Fitting an antibody to the charged face of an HMA domain

A charged protein surface is difficult to cover, because each buried charge gives up water and needs a suitable partner in return. The site on this target, an HMA domain-containing protein from a Pseudomonadota bacterium, mixed arginines with acidic residues across helices and strands. All structures and effects described here came from computation, and none was measured in an experiment.

Target sequence: MRAVVIAISGMNNAAVARSVRSALELIRGVQDVEVRPQSAEAHVRFDPELVDDWQLCRAVQAVGCRGELRT

Starting antibody Fv: VH: EVQLVESGGGLVQPGGSLRLSCAASGFTINNYRMHWVRQAPGKGLEWVASINAVFGLTSYADSVKGRFTISADTSKNTAYLQMNSLRAEDTAVYYCARLRRGGGGGGGGGYPFDYWGQGTLVTVSS VL: DIQMTQSPSSLSASVGDRVTITCRASQSIDDYLAWYQQKPGKAPKLLIYSDTYLQSGVPSRFSGSRSGTDFTLTISSLQPEDFATYYCQQTDLTEHITFGQGTKVEIK

The predicted pose of the binder on its target:
Amino acid sequence: MRAVVIAISGMNNAAVARSVRSALELIRGVQDVEVRPQSAEAHVRFDPELVDDWQLCRAVQAVGCRGELRT
Amino acid sequence: EVQLVESGGGLVQPGGSLRLSCAASGFTINNYRMHWVRQAPGKGLEWVASINAVFGLTSYADSVKGRFTISADTSKNTAYLQMNSLRAEDTAVYYCARLRRGGGGGGGGGYPFDYWGQGTLVTVSS
Amino acid sequence: DIQMTQSPSSLSASVGDRVTITCRASQSIDDYLAWYQQKPGKAPKLLIYSDTYLQSGVPSRFSGSRSGTDFTLTISSLQPEDFATYYCQQTDLTEHITFGQGTKVEIK
């Protein structure tokens, strides 16, 4: 298991935050998602054998937001 | 066989401190968000605090921010609530609750509390 | 903050009656609502999640429905064991968890 933090631009209301959470949760290999609108972040735990971190950022982009990995 | 057992409640004077424990069995707390919810005598339910131990993320109700600290010891499968600067209005039964996972495969509808302990009473009185 | 306004605060009904309890969210929460039953001296018990889904082991006389931000718990035929207090809870994002104030159901 691996965990990352994705900084998210454009997550400006609860409906968008719910869409981000749902898009990440639906990815095969994602085990846990915590979206924190107040800090504009998503925390994601996933199986790196099934999904990689850029695929997570693309899911955020598909919702209409911009995601950048934090290290 | 999921069980949550709270302990550590008791009588304490205003300004005092207590630490509550929530021992979990039948699941690993590292895989769930754990919460404390309180109920003052004759009153409704009030959410207090939450922890996601994997991410080290916590959240607090405004009424307890700066006074209460939620933590977890995953090696003991136990969540804690450290309560400092206690006030009379903190008198309540304190429940530990587990947040249901959203489920892999798209179970919608948020994350309700699917398992609760039986609670531990905290009385703050002179 | 999302406020959950629950009504009525109490009601009395006879065994066999249809009982409805309402909960209004102060803003949209989609179907992210749960209902709990609490008997005196006991912890709350989850009845319904995602607005309409029955938790395992909950009798089919319990149902949930929604119109916009108004949510309803219905007990189709009240039984003696349904004497309890019922709470709604928005289950949206974890940073703002709120409950309704509760509805006490008394059986005559």

Numbering is sequential along each chain. Antibody residues are marked HC (heavy chain) or LC (light chain), and unmarked residues belong to the target. Initially, HC loops covered the strands around Glu34 and His43, while LC loops reached Arg18 and Arg36. Each step was compared with the working design, the best found up to that point.

Step 1, LC S28Q, left predicted binding about the same. The serine in CDR-L1 had only brushed Arg18, whereas the glutamine hydrogen-bonded to it through the backbone, a contact that made no direct use of the longer side chain. The swap was not kept.

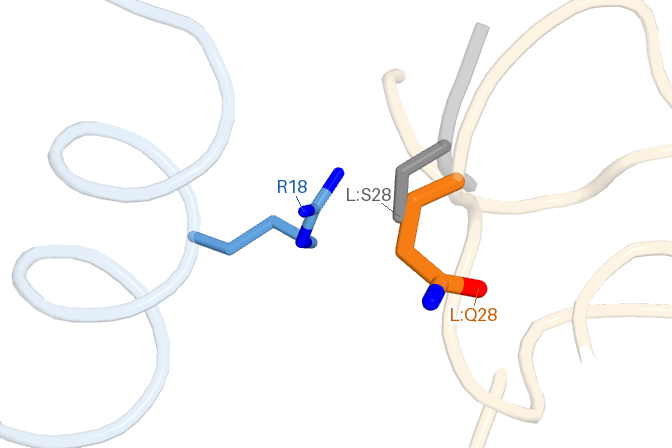
LC S28Q is shown beside Arg18, with the old side chain gray, the new one orange and the target blue. Each close-up shows one of several predicted models, with close polar atoms joined by dashes; only those that persist from model to model count as bonds in the text.

In step 2, HC F55L was predicted to impair binding severely. The CDR-H2 phenylalanine had rested against Asp32, Glu34, His43, Val44 and Arg45, and with leucine the complex could not be modelled reliably. Leucine is also hydrophobic, so the broad, flat shape of the ring probably mattered. Phenylalanine stayed.

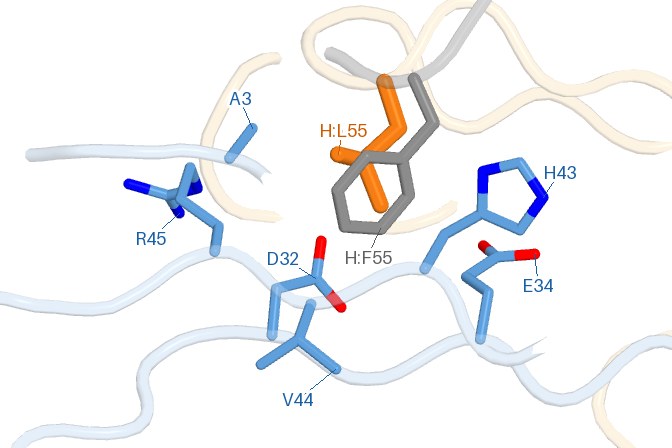
HC F55L is shown among Asp32, Glu34, His43, Val44 and Arg45.

Step 3 combined HC N31Y with LC E95K and gave a far poorer predicted binder. HC Asn31 in CDR-H1 had grazed Arg45, while LC Glu95 in CDR-L3 had lain against Arg36 in a salt bridge. No dependable binding arrangement emerged, and both swaps were dropped. Repulsion between lysine and Arg36 was plausible, although the tyrosine could have contributed.

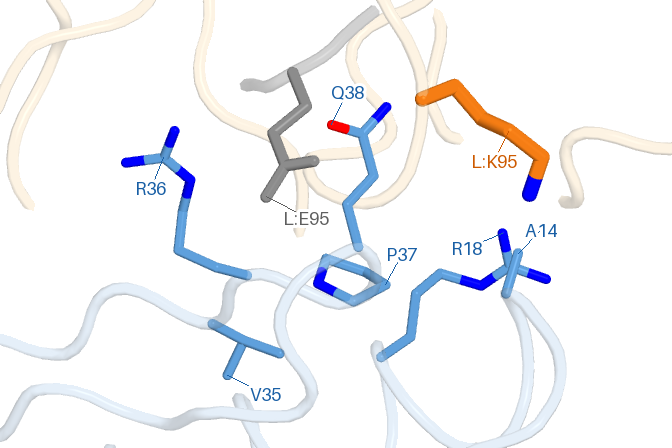
LC E95K is overlaid on the earlier pose near Arg36, Pro37 and Gln38.

HC R33Y and LC D92R, in step 4, were predicted to impair binding greatly. HC Arg33 in CDR-H1 had formed salt bridges with Asp32 and Glu34 and a hydrogen bond to the Val33 backbone. LC Asp92 in CDR-L3 had paired with Arg18. Each swap removed a complementary charge, so either might explain why the variant could not be placed with confidence. Neither was kept.

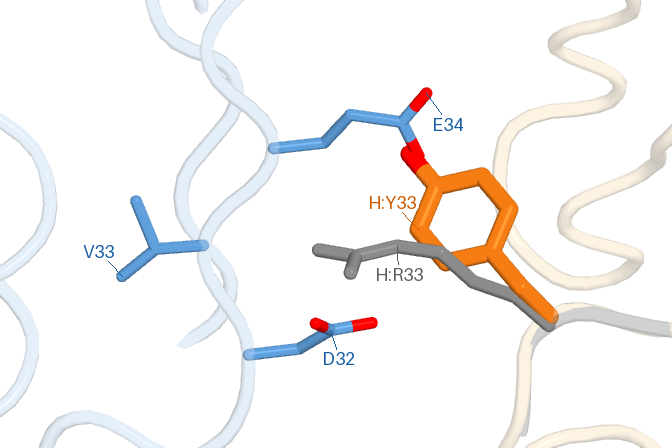
HC R33Y is overlaid on the earlier pose beside Asp32, Val33 and Glu34.

Step 5, HC F55Y, produced a much poorer predicted binder and was discarded. Tyrosine preserved the ring that had covered the strands, yet the binding geometry became uncertain. Its added hydroxyl may have lacked room or a hydrogen-bonding partner, suggesting that aromatic character alone was insufficient.

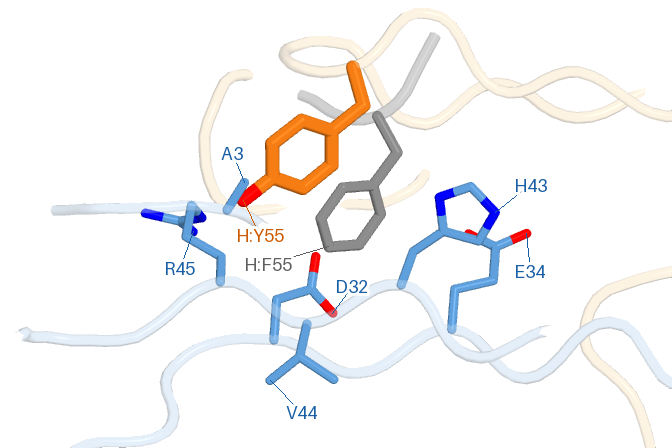
HC F55Y is overlaid on the earlier pose near Asp32, Glu34, His43 and Arg45.

Step 6 paired HC N52A with LC E95K and was predicted to impair binding sharply. Alanine removed the CDR-H2 amide that had hydrogen-bonded to Glu34, and lysine again reversed the charge facing Arg36. No reliable complex resulted. The pair was rejected, with the separate cost of the alanine unknown.

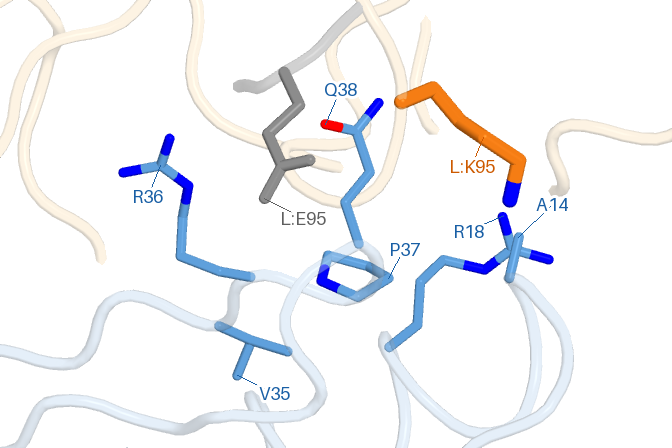
LC E95K is superimposed on the earlier pose beside Val35, Arg36 and Pro37.

In step 7, HC T58P with HC Y111F made a poorer predicted binder. The backbone of HC Thr58 in CDR-H2 had hydrogen-bonded to Arg36, while HC Tyr111 in CDR-H3 had leaned on Arg21 and bonded to Glu25. Proline restricts the backbone and phenylalanine lacks a hydroxyl, but the variant's placement was too uncertain to show whether either mattered. Both were set aside.

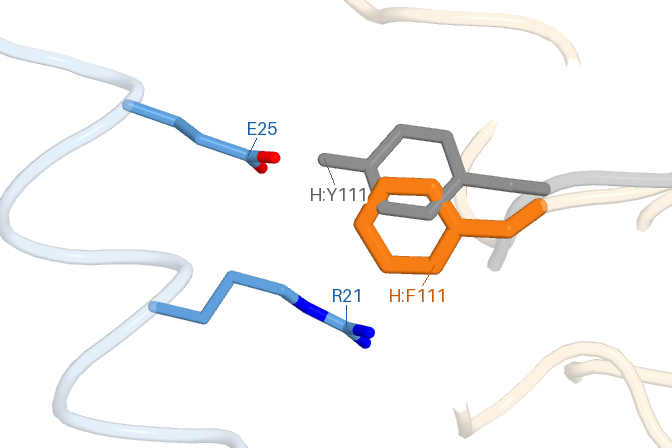
HC Y111F is overlaid on the earlier pose beside Arg21 and Glu25.

HC F55K, step 8, was predicted to impair binding heavily and was not retained. Although lysine might have paired with Asp32 or Glu34, no convincing complex formed. Together with leucine and tyrosine, it suggested that this patch favored a flat, wholly nonpolar side chain despite the surrounding charges.

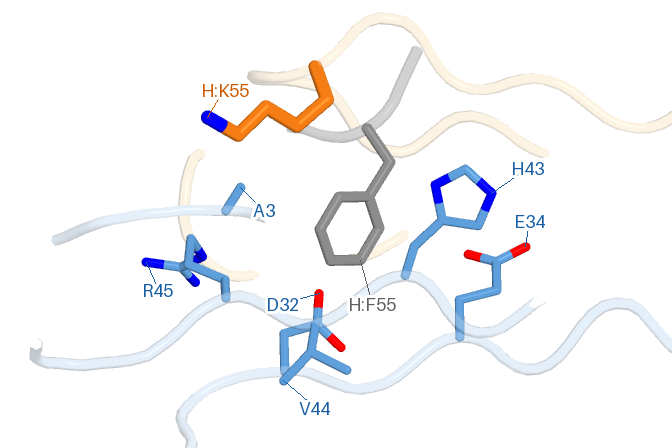
HC F55K is overlaid on the earlier pose among Asp32, Glu34, His43 and Arg45.

Step 9 made LC E95G alone and yielded a far poorer predicted binder. Glycine had no side chain to lie along Arg36 or balance its charge, and the model lost a well-defined binding position. This isolated the importance of the glutamate, which stayed, although added loop flexibility may have been part of the cost.

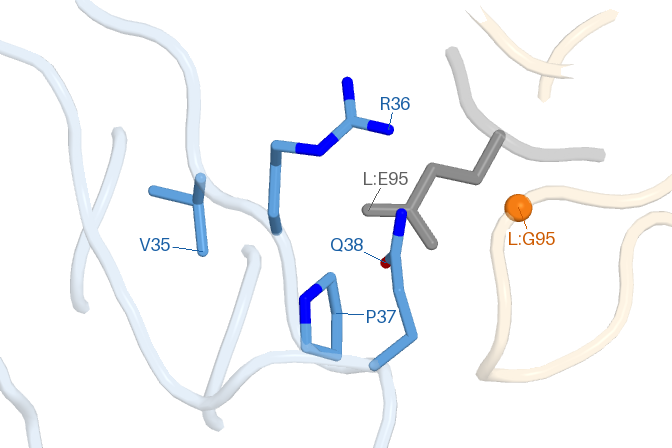
LC E95G is shown near Val35, Arg36, Pro37 and Gln38.

In step 10, LC T52S was predicted to improve binding and entered the working design. The swap removed a methyl group in CDR-L2. Neither residue touched the target consistently, so the contacts did not explain the gain.

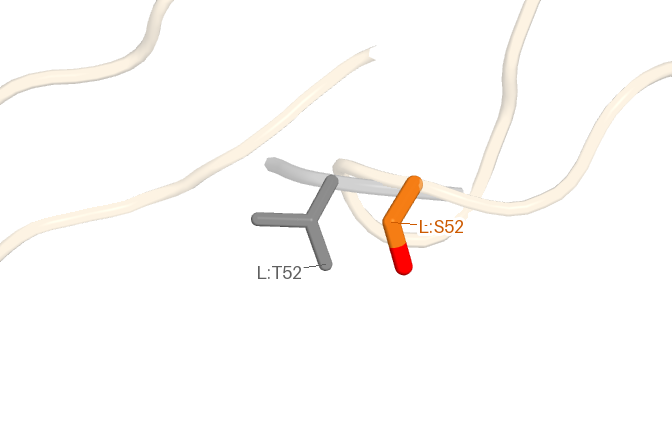
LC T52S is shown with no target residue close enough to draw.

Step 11 joined HC G103A to LC Y32F and gave a better predicted binder. The CDR-H3 glycine had skimmed Glu25 and Gln31, whereas alanine made no lasting contact. In CDR-L1, tyrosine had rested on Arg18 and Arg21, and phenylalanine kept only Arg18. A stiffer loop or a less polar ring might have helped, but neither swap could be credited alone. Both were carried forward.

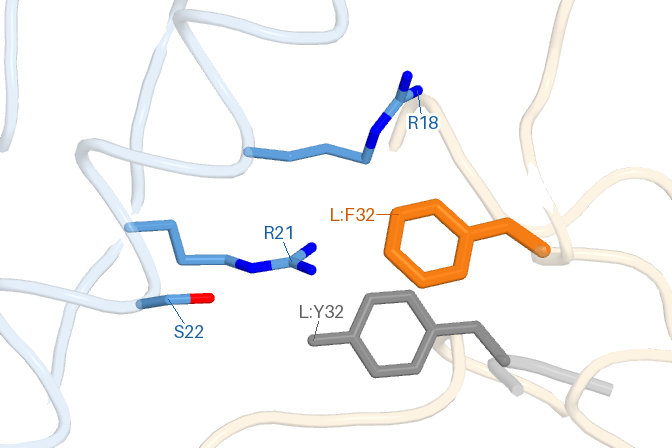
LC Y32F is shown beside Arg18, Arg21 and Ser22.

HC N30S and LC L93D, in step 12, were predicted to improve binding, and both were adopted. Neither position, in CDR-H1 and CDR-L3 respectively, held a persistent contact before or after, since LC Leu93 had already lost its initial packing against Ala17 and Pro37. LC Phe32 regained contact with Arg21, so the benefit may have been indirect.

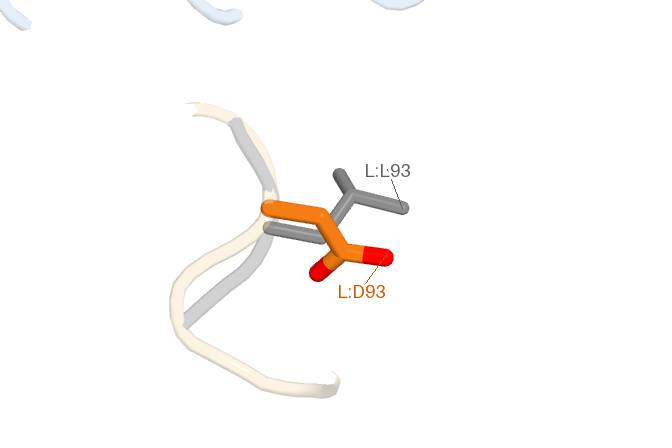
LC L93D is shown without any target residue in drawing range.

Step 13, LC Y53R, resulted in a much poorer predicted binder and was rejected. Neither side chain at this CDR-L2 position engaged the target steadily, but HC Arg101 lost its hydrogen bond to the Gln31 backbone. The new charge or missing ring may have disturbed CDR-H3.

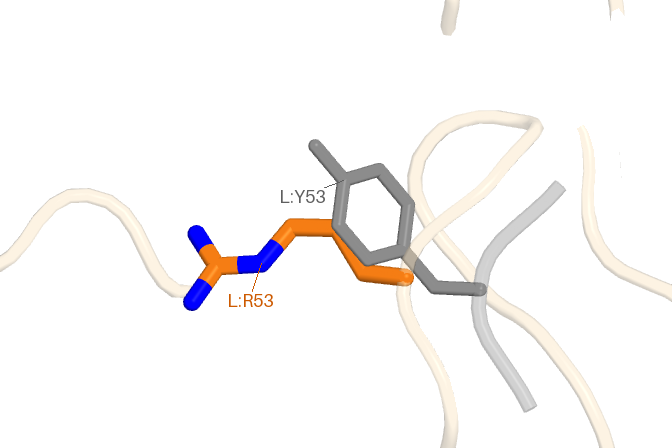
LC Y53R is shown with no target residue nearby.

With HC L99A, step 14 gave a better predicted binder, which became the working design. This CDR-H3 position had no regular target contact in either form. Elsewhere, HC Arg33 stopped packing against Glu34, as did HC Tyr111 against Arg21. The smaller side chain may have let the loop settle differently, but these losses did not account for the improvement.

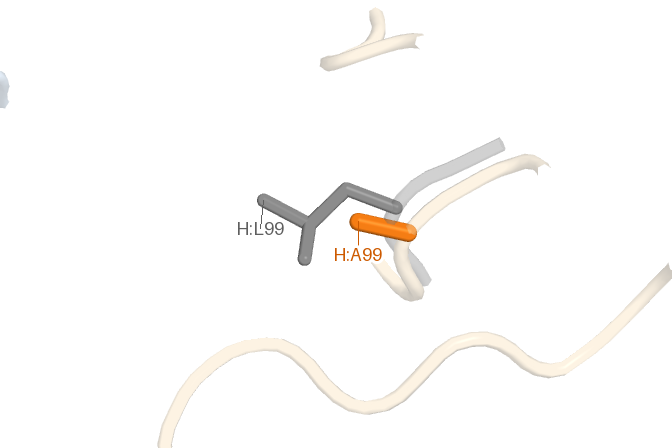
HC L99A is shown with the target too distant to draw.

Step 15, HC S59N, was predicted to impair binding. The CDR-H2 serine by then made only glancing contact with Arg36, and asparagine formed a hydrogen bond to it. That bond perhaps failed to repay the cost of accommodating a larger group and stripping away its water. Serine remained.

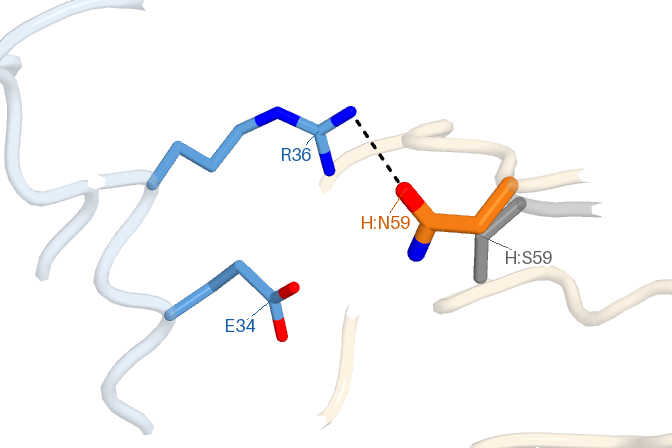
HC S59N is shown beside Glu34 and Arg36.

In step 16, HC T58W with LC E95D made a far poorer predicted binder. With tryptophan, the backbone hydrogen bond to Arg36 gave way to a faint contact. Aspartate preserved the packing and salt bridge with Arg36 but sat near the like charge of Glu34. Either change could have been costly, and neither was kept.

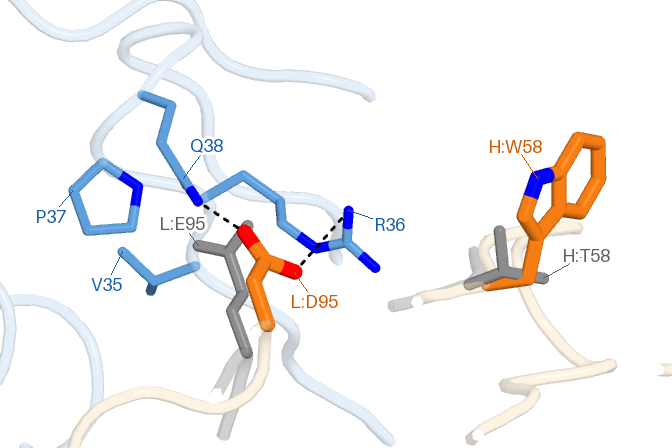
LC E95D and HC T58W are shown around Val35, Arg36, Pro37 and Gln38.

Step 17 combined HC L57I and LC E95S and was predicted to impair binding strongly. Isoleucine in CDR-H2 retained leucine's contacts with Glu34, Arg36 and His43. Serine, however, lost the glutamate's hold on Arg36, and the backbone bond from HC Thr58 to that arginine also vanished. These losses probably outweighed a new backbone bond between HC Gly104 and Val30, although isoleucine was never tested alone. The pair was dropped.

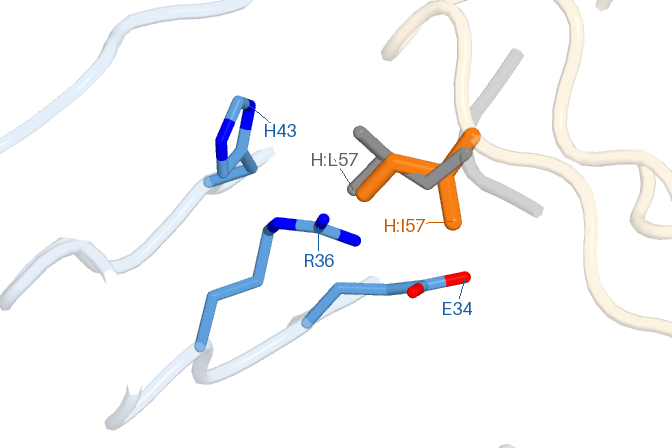
HC L57I is shown against Glu34, Arg36 and His43.

HC Y111D, in step 18, left predicted binding essentially unchanged. Aspartate gave up the tyrosine's hydrogen bond to Glu25, while the backbones of HC Gly107 and HC Gly108 gained bonds to Gln31 and Glu25, respectively. The glycine-rich loop appeared to compensate, and the working design kept its tyrosine.

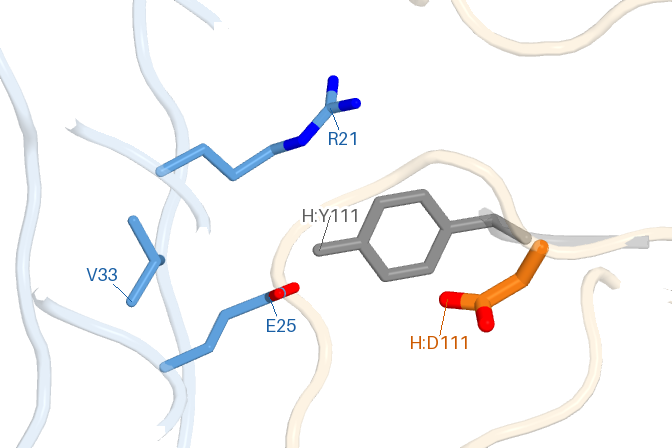
HC Y111D is shown near Arg21, Glu25 and Val33.

The best design overall was that of step 14, a far better predicted binder than the start, with a confidently modelled interface. It carried HC N30S, HC L99A, HC G103A, LC Y32F, LC T52S and LC L93D.

Final sequence: VH: EVQLVESGGGLVQPGGSLRLSCAASGFTISNYRMHWVRQAPGKGLEWVASINAVFGLTSYADSVKGRFTISADTSKNTAYLQMNSLRAEDTAVYYCARARRGAGGGGGGGYPFDYWGQGTLVTVSS VL: DIQMTQSPSSLSASVGDRVTITCRASQSIDDFLAWYQQKPGKAPKLLIYSDSYLQSGVPSRFSGSRSGTDFTLTISSLQPEDFATYYCQQTDDTEHITFGQGTKVEIK

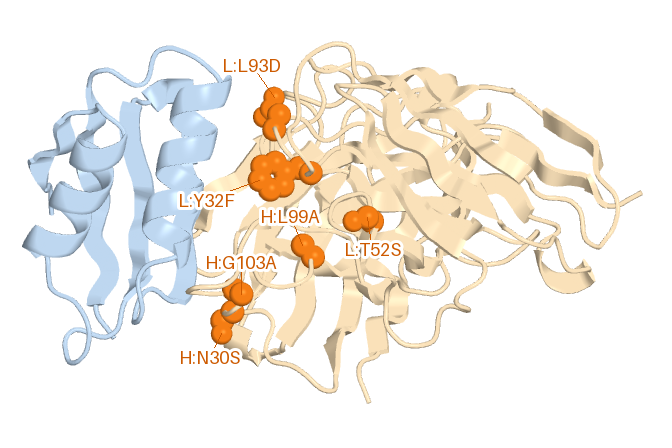
The whole final complex is shown with the target pale blue, the antibody pale orange and the side chains that differ from the start as orange spheres.

For this target, the predictions favored a nonpolar ring on the strands, supported by matched charges. The clearest requirements were HC Phe55, where leucine, tyrosine and lysine all fared badly, and LC Glu95, a long acidic partner for Arg36. HC Leu57 and the HC Thr58 backbone also held Arg36. Paired swaps gave less direct support for positive HC Arg33 and polar HC Asn52 facing Glu34, and for acidic LC Asp92 and aromatic LC Phe32 facing Arg18 and Arg21.

The predictions disfavored variants that removed or reversed those charges, as well as asparagine at HC position 59 and arginine at LC position 53. An extra hydrogen bond did not guarantee a predicted gain. The favored designs preserved the central contacts and changed peripheral loop positions, including smaller side chains at LC position 52 and HC position 99.